# Mutations at the interface between a nanobody and a DNA specificity domain

A glutamate stands out on one helical stretch of the target, where the CDR2 loop of the starting nanobody gathers around it. The target is a type I restriction modification DNA specificity domain-containing protein from Cyanobacteriota, and the binder is a 118-residue VHH. All structures and outcomes here are computed, reflecting predicted interface quality without experimental support.

Target sequence: MSYPVHPLQDVGESIFQGLSVSRYREKGGVSELIVNVKDLDSIYINQELETIEFSSTANIDRYRLRENDVVIAIRGSLLKSAVVTKTSQGGIAGQNVAIFRPKDVKIVSPGYIAVLMRSVWIKQTFLMLQQRSSTTLPSIRVSEIRSIKVPIPEMDIQNEIVQAFLLLEQYKSLSLEAIRTRENLIETFLAELLER

Starting binder sequence: EVQLVESGGGLVQPGGSLRLSCAASGYDFGTYSMGWYRQAPGKGREFVAAILTLGFTFYADSVKGRFTISRDNSKNTVYLQMNSLRAEDTAVYYCAALDFYGSNKTYWGQGTQVTVSS

Here is the predicted structure of the unmutated complex.
């Protein structure tokens, strides 16, 4: 690897954990959209988001997502990450995610960071960090996210990597649909012969 | 406005070769990744090959080693060289211009038939 390597904190304007939703939830309060781990299946957050009501006196604006934020799962389904888009900006980040806010999207693509956070070498990094912990509830501290070192190649290479990822995700999706079709045929055959 | 026109399909014997071409117009060809997809009767469209803007190539496992994708930006054309053809390669082949940023927009050609039969 000949590209410069930087801690995420050096290329982020801020890196923070989302809000403990249960602490500030209030029936009849202000309705807000929430981003959590379940919303990170694609690397771009474009789907409809859950609404939760918050106390009107709660200071939740510090957890409000901006376009180009990268949302990273830190508990539960690790290795999920996604970019906040125009359709998902303004939502409130939940407690099971961390947020990486890029300093300059002309130098560091949010899509590129989202792809890297899903990589096998990040998984290996997290496993090494967990070996130093005695807890049975695996999670990643925000301080550990800040210290992750990433290569920062030229923007055209970052963009090529994002395109490759999206292409290969499409290929995976088409392959899984073919498998599901074969599995459904077997189940239909069994149902027709054995149950009717 | 965006047009992709495939050509080079036809009938070929097993073990034979074909070269598909896709002529592109109506956009800045060099800024899009290009791909080939295929669809056999009664089946879903499947990925065959892609070539990205910097020249990296990807192939479906079923065609790797037999098919080669290439592009000529001076002619606004993408090619698929298909060697060692098998009956299972019989399908309509579609050229695609791929834009995965934000819009997830894909432009499709009309397709060209490839039939592998003795």
């Amino acid at each position: 690897m000949s590209y410069p390597v930087h801690p995420l904190q050096d290329v982020g304007e801020s890196i923070f954990q989302g809000l403990s939703v249960s602490r500030y939830r209030e029936k009849g309060g202000v309705s807000e959209l929430i981003v959590n781990v379940k919303d990170l299946d694609s690397i771009y957050i474009n789907q409809e988001l859950e609404t939760i009501e918050f106390s009107s006196t709660a200071n939740i604006d510090r957890y409000r997502l901006r376009e180009n934020d990268v949302v990273i799962a830190i508990r539960g389904s690790l290795l999920k990450s996604a970019v906040v888009t125009k359709t998902s900006q303004g939502g409130i980040a939940g407690q099971n995610v961390a947020i990486f806010r890029p300093k300059d999207v002309k130098i560091v693509s949010p899509g590129y960071i989202a792809v890297l956070m899903r990589s096998v070498w990040i998984k290996q990094t997290f496993l090494m960090l967990q070996q130093r912990s005695s807890t049975t509830l695996p999670s990643i501290r925000v301080s550990e996210i800040r210290s992750i070192k990433v290569p920062i190649p030229e923007m055209d290479i970052q963009n090529e990597i994002v395109q490759a990822f999206l292409l290969l995700e499409q290929y995976k999706s088409l392959s899984l649909e073919a498998i599901r079709t074969r599995e459904n045929l077997i189940e239909t055959f069994l149902a027709e012969l054995l149950e009717r | 406005e965006v047009q992709l026109v495939e050509s080079g399909g036809g009938l070929v014997q097993p073990g034979g070769s074909l070269r598909l071409s896709c002529a592109a117009s109506g956009y800045d060809f060099g800024t899009y990744s290009m791909g080939w997809y295929r669809q056999a009767p009664g089946k879903g469209r499947e990925f065959v090959a892609a070539i990205l803007t910097l020249g990296f190539t990807f192939y479906a496992d079923s065609v790797k080693g037999r098919f080669t994708i290439s592009r000529d930006n001076s002619k606004n054309t993408v090619y698929l060289q298909m060697n060692s053809l098998r009956a299972e390669d019989t399908a309509v082949y579609y050229c695609a211009a791929l834009d995965f940023y934000g819009s997830n927009k894909t432009y499709w050609g009309q397709g060209t038939q490839v039939t592998v039969s003795s």

The glutamate, Glu160, lies near the target's polar Asn159 and Gln163. Farther along, the target presents a largely hydrophobic surface that includes Ala164, Leu166, Leu167, Leu168, Tyr171 and Leu174. Each step below makes one mutation in the current lead, meaning the best design so far, which is initially the starting binder.

## Step 1: S33H

If S33H is tested, it is predicted to come out far behind the current lead. The binder's Ser33, in CDR1, hydrogen bonds to the target's Gln163. With histidine there, no reliable complex emerges, so its contacts cannot be read. A plausible inference is that the ring is too bulky for the space beside the glutamine. Serine is retained.

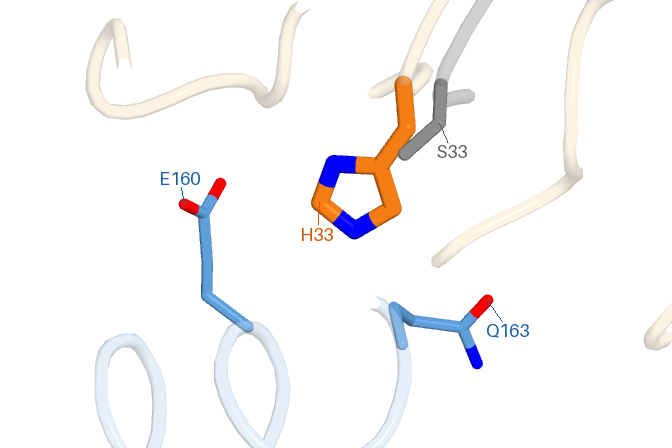
Close-up of S33H with target Glu160 and Gln163, showing the old side chain in gray, the new one in orange and the target's residues in blue. In every panel, a dashed line is a polar contact in that particular model; the text counts only contacts that most of the models share.

## Step 2: F100I

Taken alone, the F100I variant is expected to bind much less tightly than the current lead. The binder's Phe100, in CDR3, rests against the target's Leu166 and Leu167, whereas the variant cannot be placed with confidence. Isoleucine is also hydrophobic, which suggests that these leucines call for the reach and flat face of the ring. The mutation is dropped.

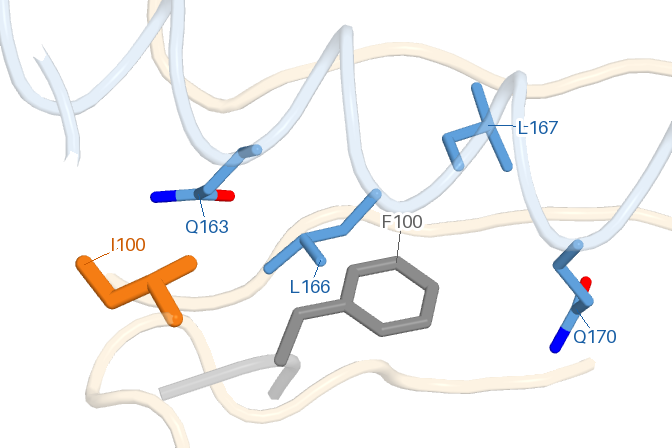
Close-up of F100I with target Gln163, Leu166, Leu167 and Gln170.

## Step 3: L54Y

L54Y, within the binder's CDR2, is predicted to strongly disfavor binding. Leu54 lies against the target's Asp156, Ile157 and Glu160, and its backbone hydrogen bonds to that glutamate. The tyrosine variant has no dependable binding mode. Its longer, rigid side chain may fit poorly and pull the loop out of position, so the current lead keeps leucine.

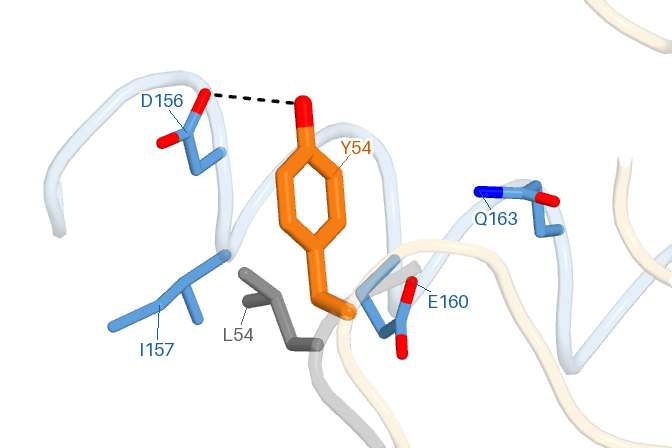
Close-up of L54Y with target Asp156, Ile157, Glu160 and Gln163.

## Step 4: S33D

With S33D, the binder is expected to bind far less tightly. The serine that bonds to the target's Gln163 is replaced again, and again the complex is uncertain. Aspartate is smaller than histidine, but its charge may be costly to bury, especially at a site that already holds the target's Glu160. The current lead is unchanged.

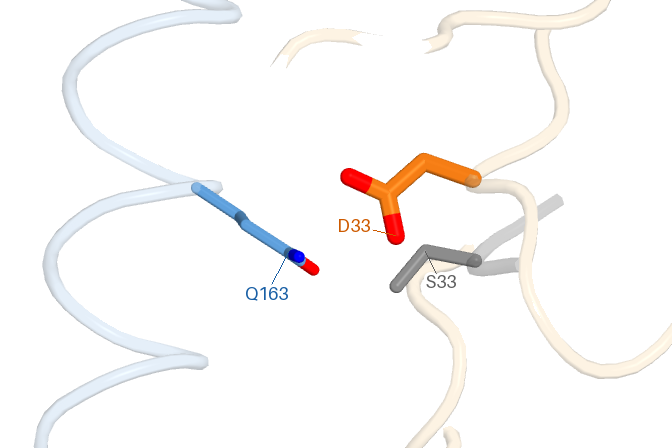
Close-up of S33D with target Gln163.

## Step 5: T53K

If T53K is tested, the prediction puts it about level with the current lead. Thr53, in the binder's CDR2, hydrogen bonds to the target's Glu160 through both backbone and side chain. Lysine keeps only the backbone bond and forms no modelled salt bridge, despite its opposite charge. The hydroxyl thus appears dispensable in this background, but lysine offers no advantage and threonine stays.

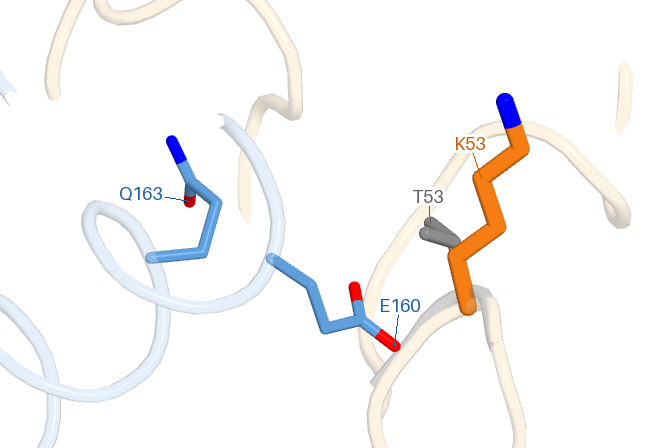
Close-up of T53K with target Glu160 and Gln163.

## Step 6: L98M

Taken alone, the L98M variant may well bind less tightly than the current lead, according to the prediction. The binder's Leu98, in CDR3, only grazes the target's Leu167, while methionine settles against it. The contacts do not explain the decline, which shows that closer packing need not make a better design. Methionine is not adopted.

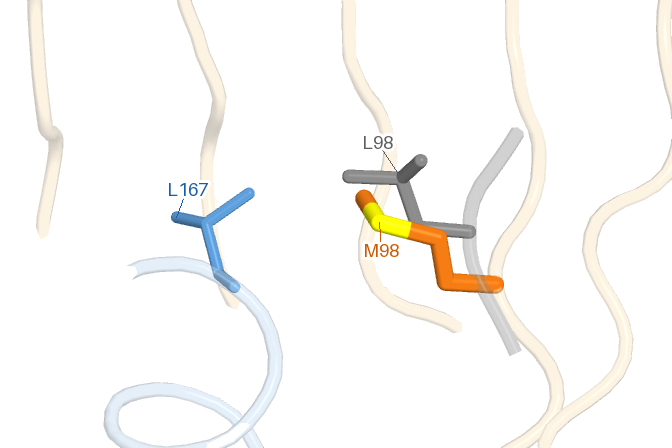
Close-up of L98M with target Leu167.

## Step 7: F56Y

F56Y, within the binder's CDR2, has a roughly neutral influence on predicted binding. Phe56 leans on the target's Glu160, and tyrosine does the same. The added hydroxyl makes no hydrogen bond to the target, so the glutamate presumably meets much the same aromatic surface. The current lead stands.

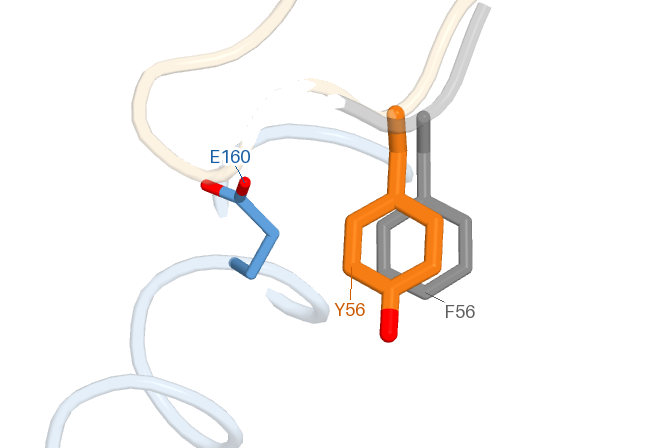
Close-up of F56Y with target Glu160.

## Step 8: F58M

With F58M, the binder is expected to bind much less tightly. Phe58, in the binder's CDR2, covers the target's Ala164, Leu167 and Leu168, and the methionine variant yields no trustworthy arrangement. A small alanine beside larger leucines can leave a shallow hollow, which a broad ring probably fills better than a narrow, flexible chain. Phenylalanine is retained.

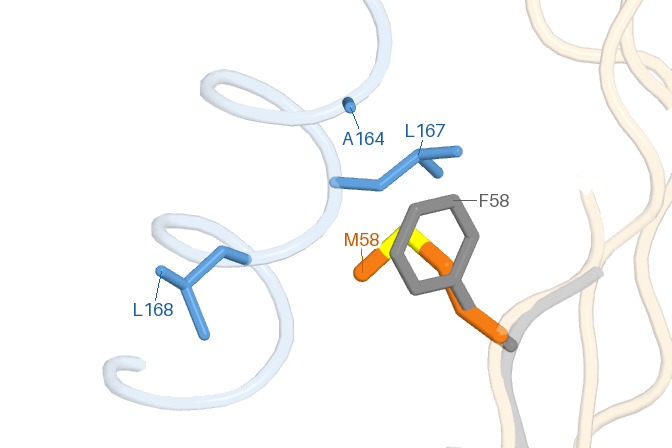
Close-up of F58M with target Ala164, Leu167 and Leu168.

## Step 9: F56S

If F56S is tested, it is predicted to come out ahead of the current lead. Where the binder's Phe56 simply rests on the target's Glu160, serine maintains contact and adds hydrogen bonds from its backbone and side chain. Elsewhere in the loop, the binder's Gly55 gains a backbone bond to the same glutamate, and its Thr53 gains a hydrogen bond to the target's Gln163.

A carboxylate is well suited to a surrounding of backbone amides and hydroxyls. Removing the ring probably lets the loop supply these, which tyrosine, with its bulk and distant hydroxyl, does not. F56S is carried forward.

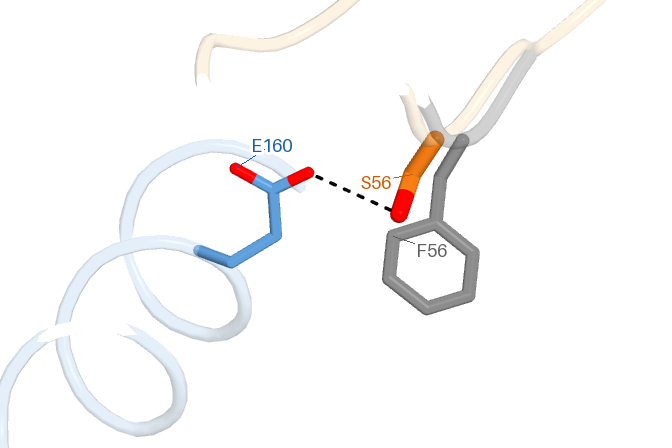
Close-up of F56S with target Glu160.

## Step 10: L54H

Taken alone, the L54H variant is predicted to bind far less tightly than the current lead. The binder's Leu54 still touches the target's Asp156, Ile157 and Glu160, with its backbone bonded to the glutamate. Histidine, like tyrosine, leaves the binding mode unresolved. Although acidic residues lie nearby, the position seems to prefer an aliphatic side chain, perhaps to match the isoleucine. Leucine stays.

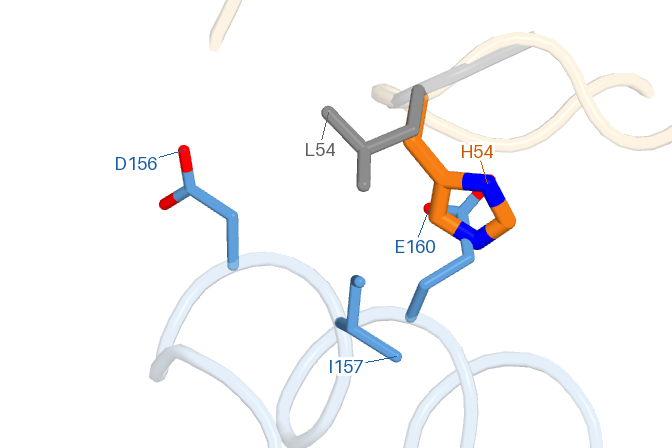
Close-up of L54H with target Asp156, Ile157 and Glu160.

## Step 11: F100V

F100V, within the binder's CDR3, strongly disfavors binding in the prediction. In the current lead, Phe100 contacts the target's Gln163 as well as Leu166 and Leu167. Valine gives no credible complex. Together with the isoleucine result, this suggests that short side chains branching close to the backbone cannot span this surface. The mutation is set aside.

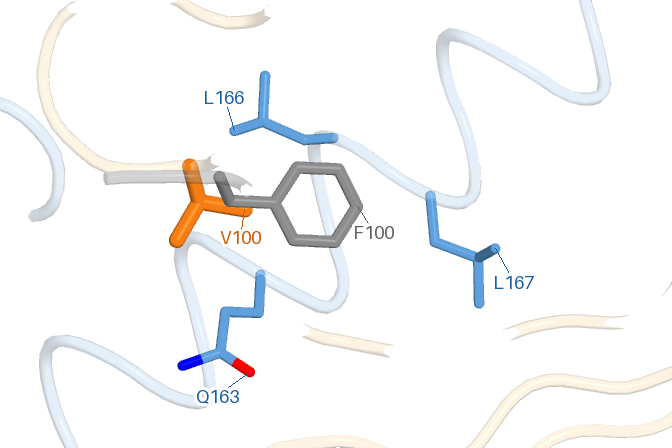
Close-up of F100V with target Gln163, Leu166 and Leu167.

## Step 12: S33P

With S33P, the binder is expected to bind more tightly. Proline gives up serine's hydrogen bond to the target's Gln163 and presses against that residue instead. The binder's Thr53 also gains packing and a backbone hydrogen bond with the glutamine, while its Tyr101 loses packing against the target's Asn159.

The serine hydrogen bond therefore appears unnecessary, and its loss alone is unlikely to explain the histidine and aspartate results. A preference for a compact, uncharged residue fits all the variants, and proline may also steady CDR1. S33P joins F56S in the current lead.

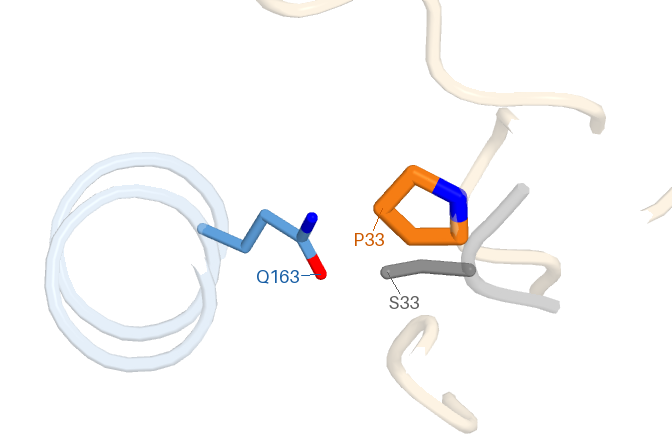
Close-up of S33P with target Gln163.

## Step 13: Y101L

If Y101L is tested, it is expected to come out ahead of the current lead. The binder's Tyr101, in CDR3, hydrogen bonds to the backbone of the target's Asn159, and both bonds to and rests on the target's Gln163. Leucine forms no such bonds but nestles against both residues and the target's Val162.

The nonpolar fit, now extending to the valine, may be worth more than polar interactions for which water also competes. Y101L is carried forward with S33P and F56S.

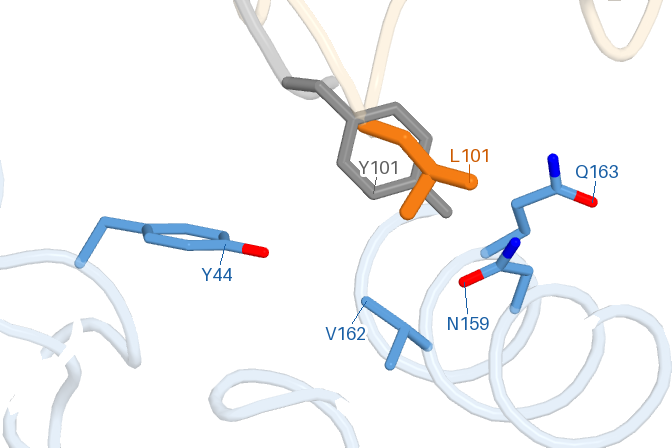
Close-up of Y101L with target Tyr44, Asn159, Val162 and Gln163.

## Step 14: L52E

Taken alone, the L52E variant is predicted to bind much less tightly than the current lead. Leu52, in the binder's CDR2, sits against the target's Glu160, Gln163 and Ala164. The variant is modelled in a different pose, with its new glutamate touching the target's Thr125. Placing a negative charge beside the target's Glu160, while removing hydrophobic packing, probably makes the original arrangement unfavorable. Leucine is retained.

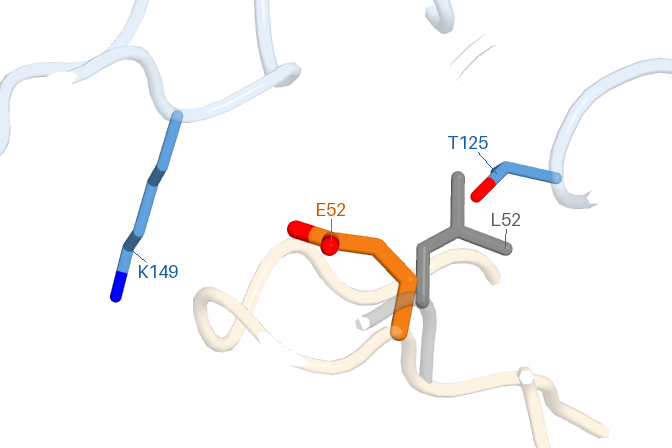
Close-up of L52E with target Thr125 and Lys149.

## Step 15: S56T

S56T, within the binder's CDR2, is predicted to have an essentially neutral influence on binding. Threonine reproduces serine's packing and its backbone and side-chain hydrogen bonds with the target's Glu160. The extra methyl group seems tolerated, consistent with a preference for a hydroxyl close to the backbone. The current lead keeps serine.

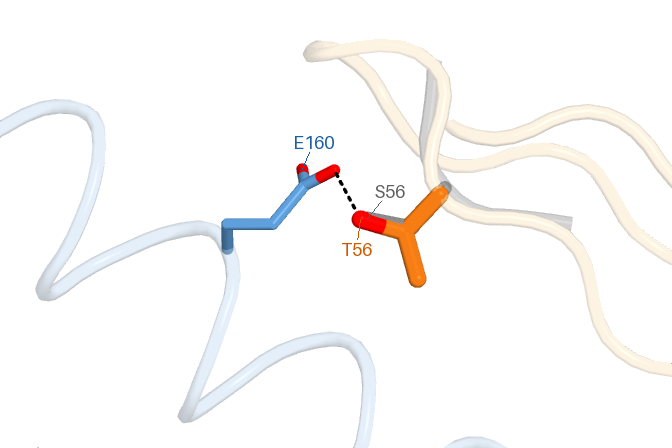
Close-up of S56T with target Glu160.

## The design with S33P, F56S and Y101L

The best design overall combines S33P, F56S and Y101L. It is predicted to be far better than the starting binder, and its interface is modelled with confidence.

Final binder sequence: EVQLVESGGGLVQPGGSLRLSCAASGYDFGTYPMGWYRQAPGKGREFVAAILTLGSTFYADSVKGRFTISRDNSKNTVYLQMNSLRAEDTAVYYCAALDFLGSNKTYWGQGTQVTVSS

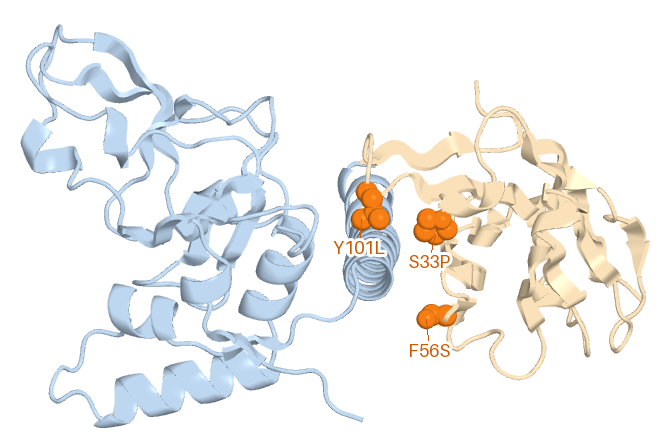
The whole final complex, with the target in pale blue, the binder in pale orange and the side chains changed by S33P, F56S and Y101L as orange spheres.

## What the target wants from a binder

Around the target's Glu160, the predictions favor a CDR2 loop that offers backbone hydrogen bonds from binder positions 53, 54 and 56, with serine or threonine preferred over an aromatic ring at 56. The binder's Thr53 links that glutamate to the target's Gln163. Lysine is tolerated there in the starting design but is untested in the final one. Near the glutamine, the favored binder residues are a compact proline at 33 and a leucine at 101, the latter reaching the target's Val162.

For packing, the predictions favor leucines at binder positions 52 and 54 and phenylalanines at 58 and 100, both rings meeting the target's Leu167. The binder's Tyr37, Phe47 and Ala50 together cover the target's Leu167, Gln170, Tyr171 and Leu174, although no mutation probes their importance.

The predictions argue against histidine or aspartate at binder position 33, glutamate at 52, polar rings at 54, methionine at 58 or 98, and short branched side chains at 100. Overall, they favor a binder that surrounds the target's glutamate with backbone amides and small hydroxyl-bearing residues and covers the neighboring helical surface with closely fitting nonpolar side chains.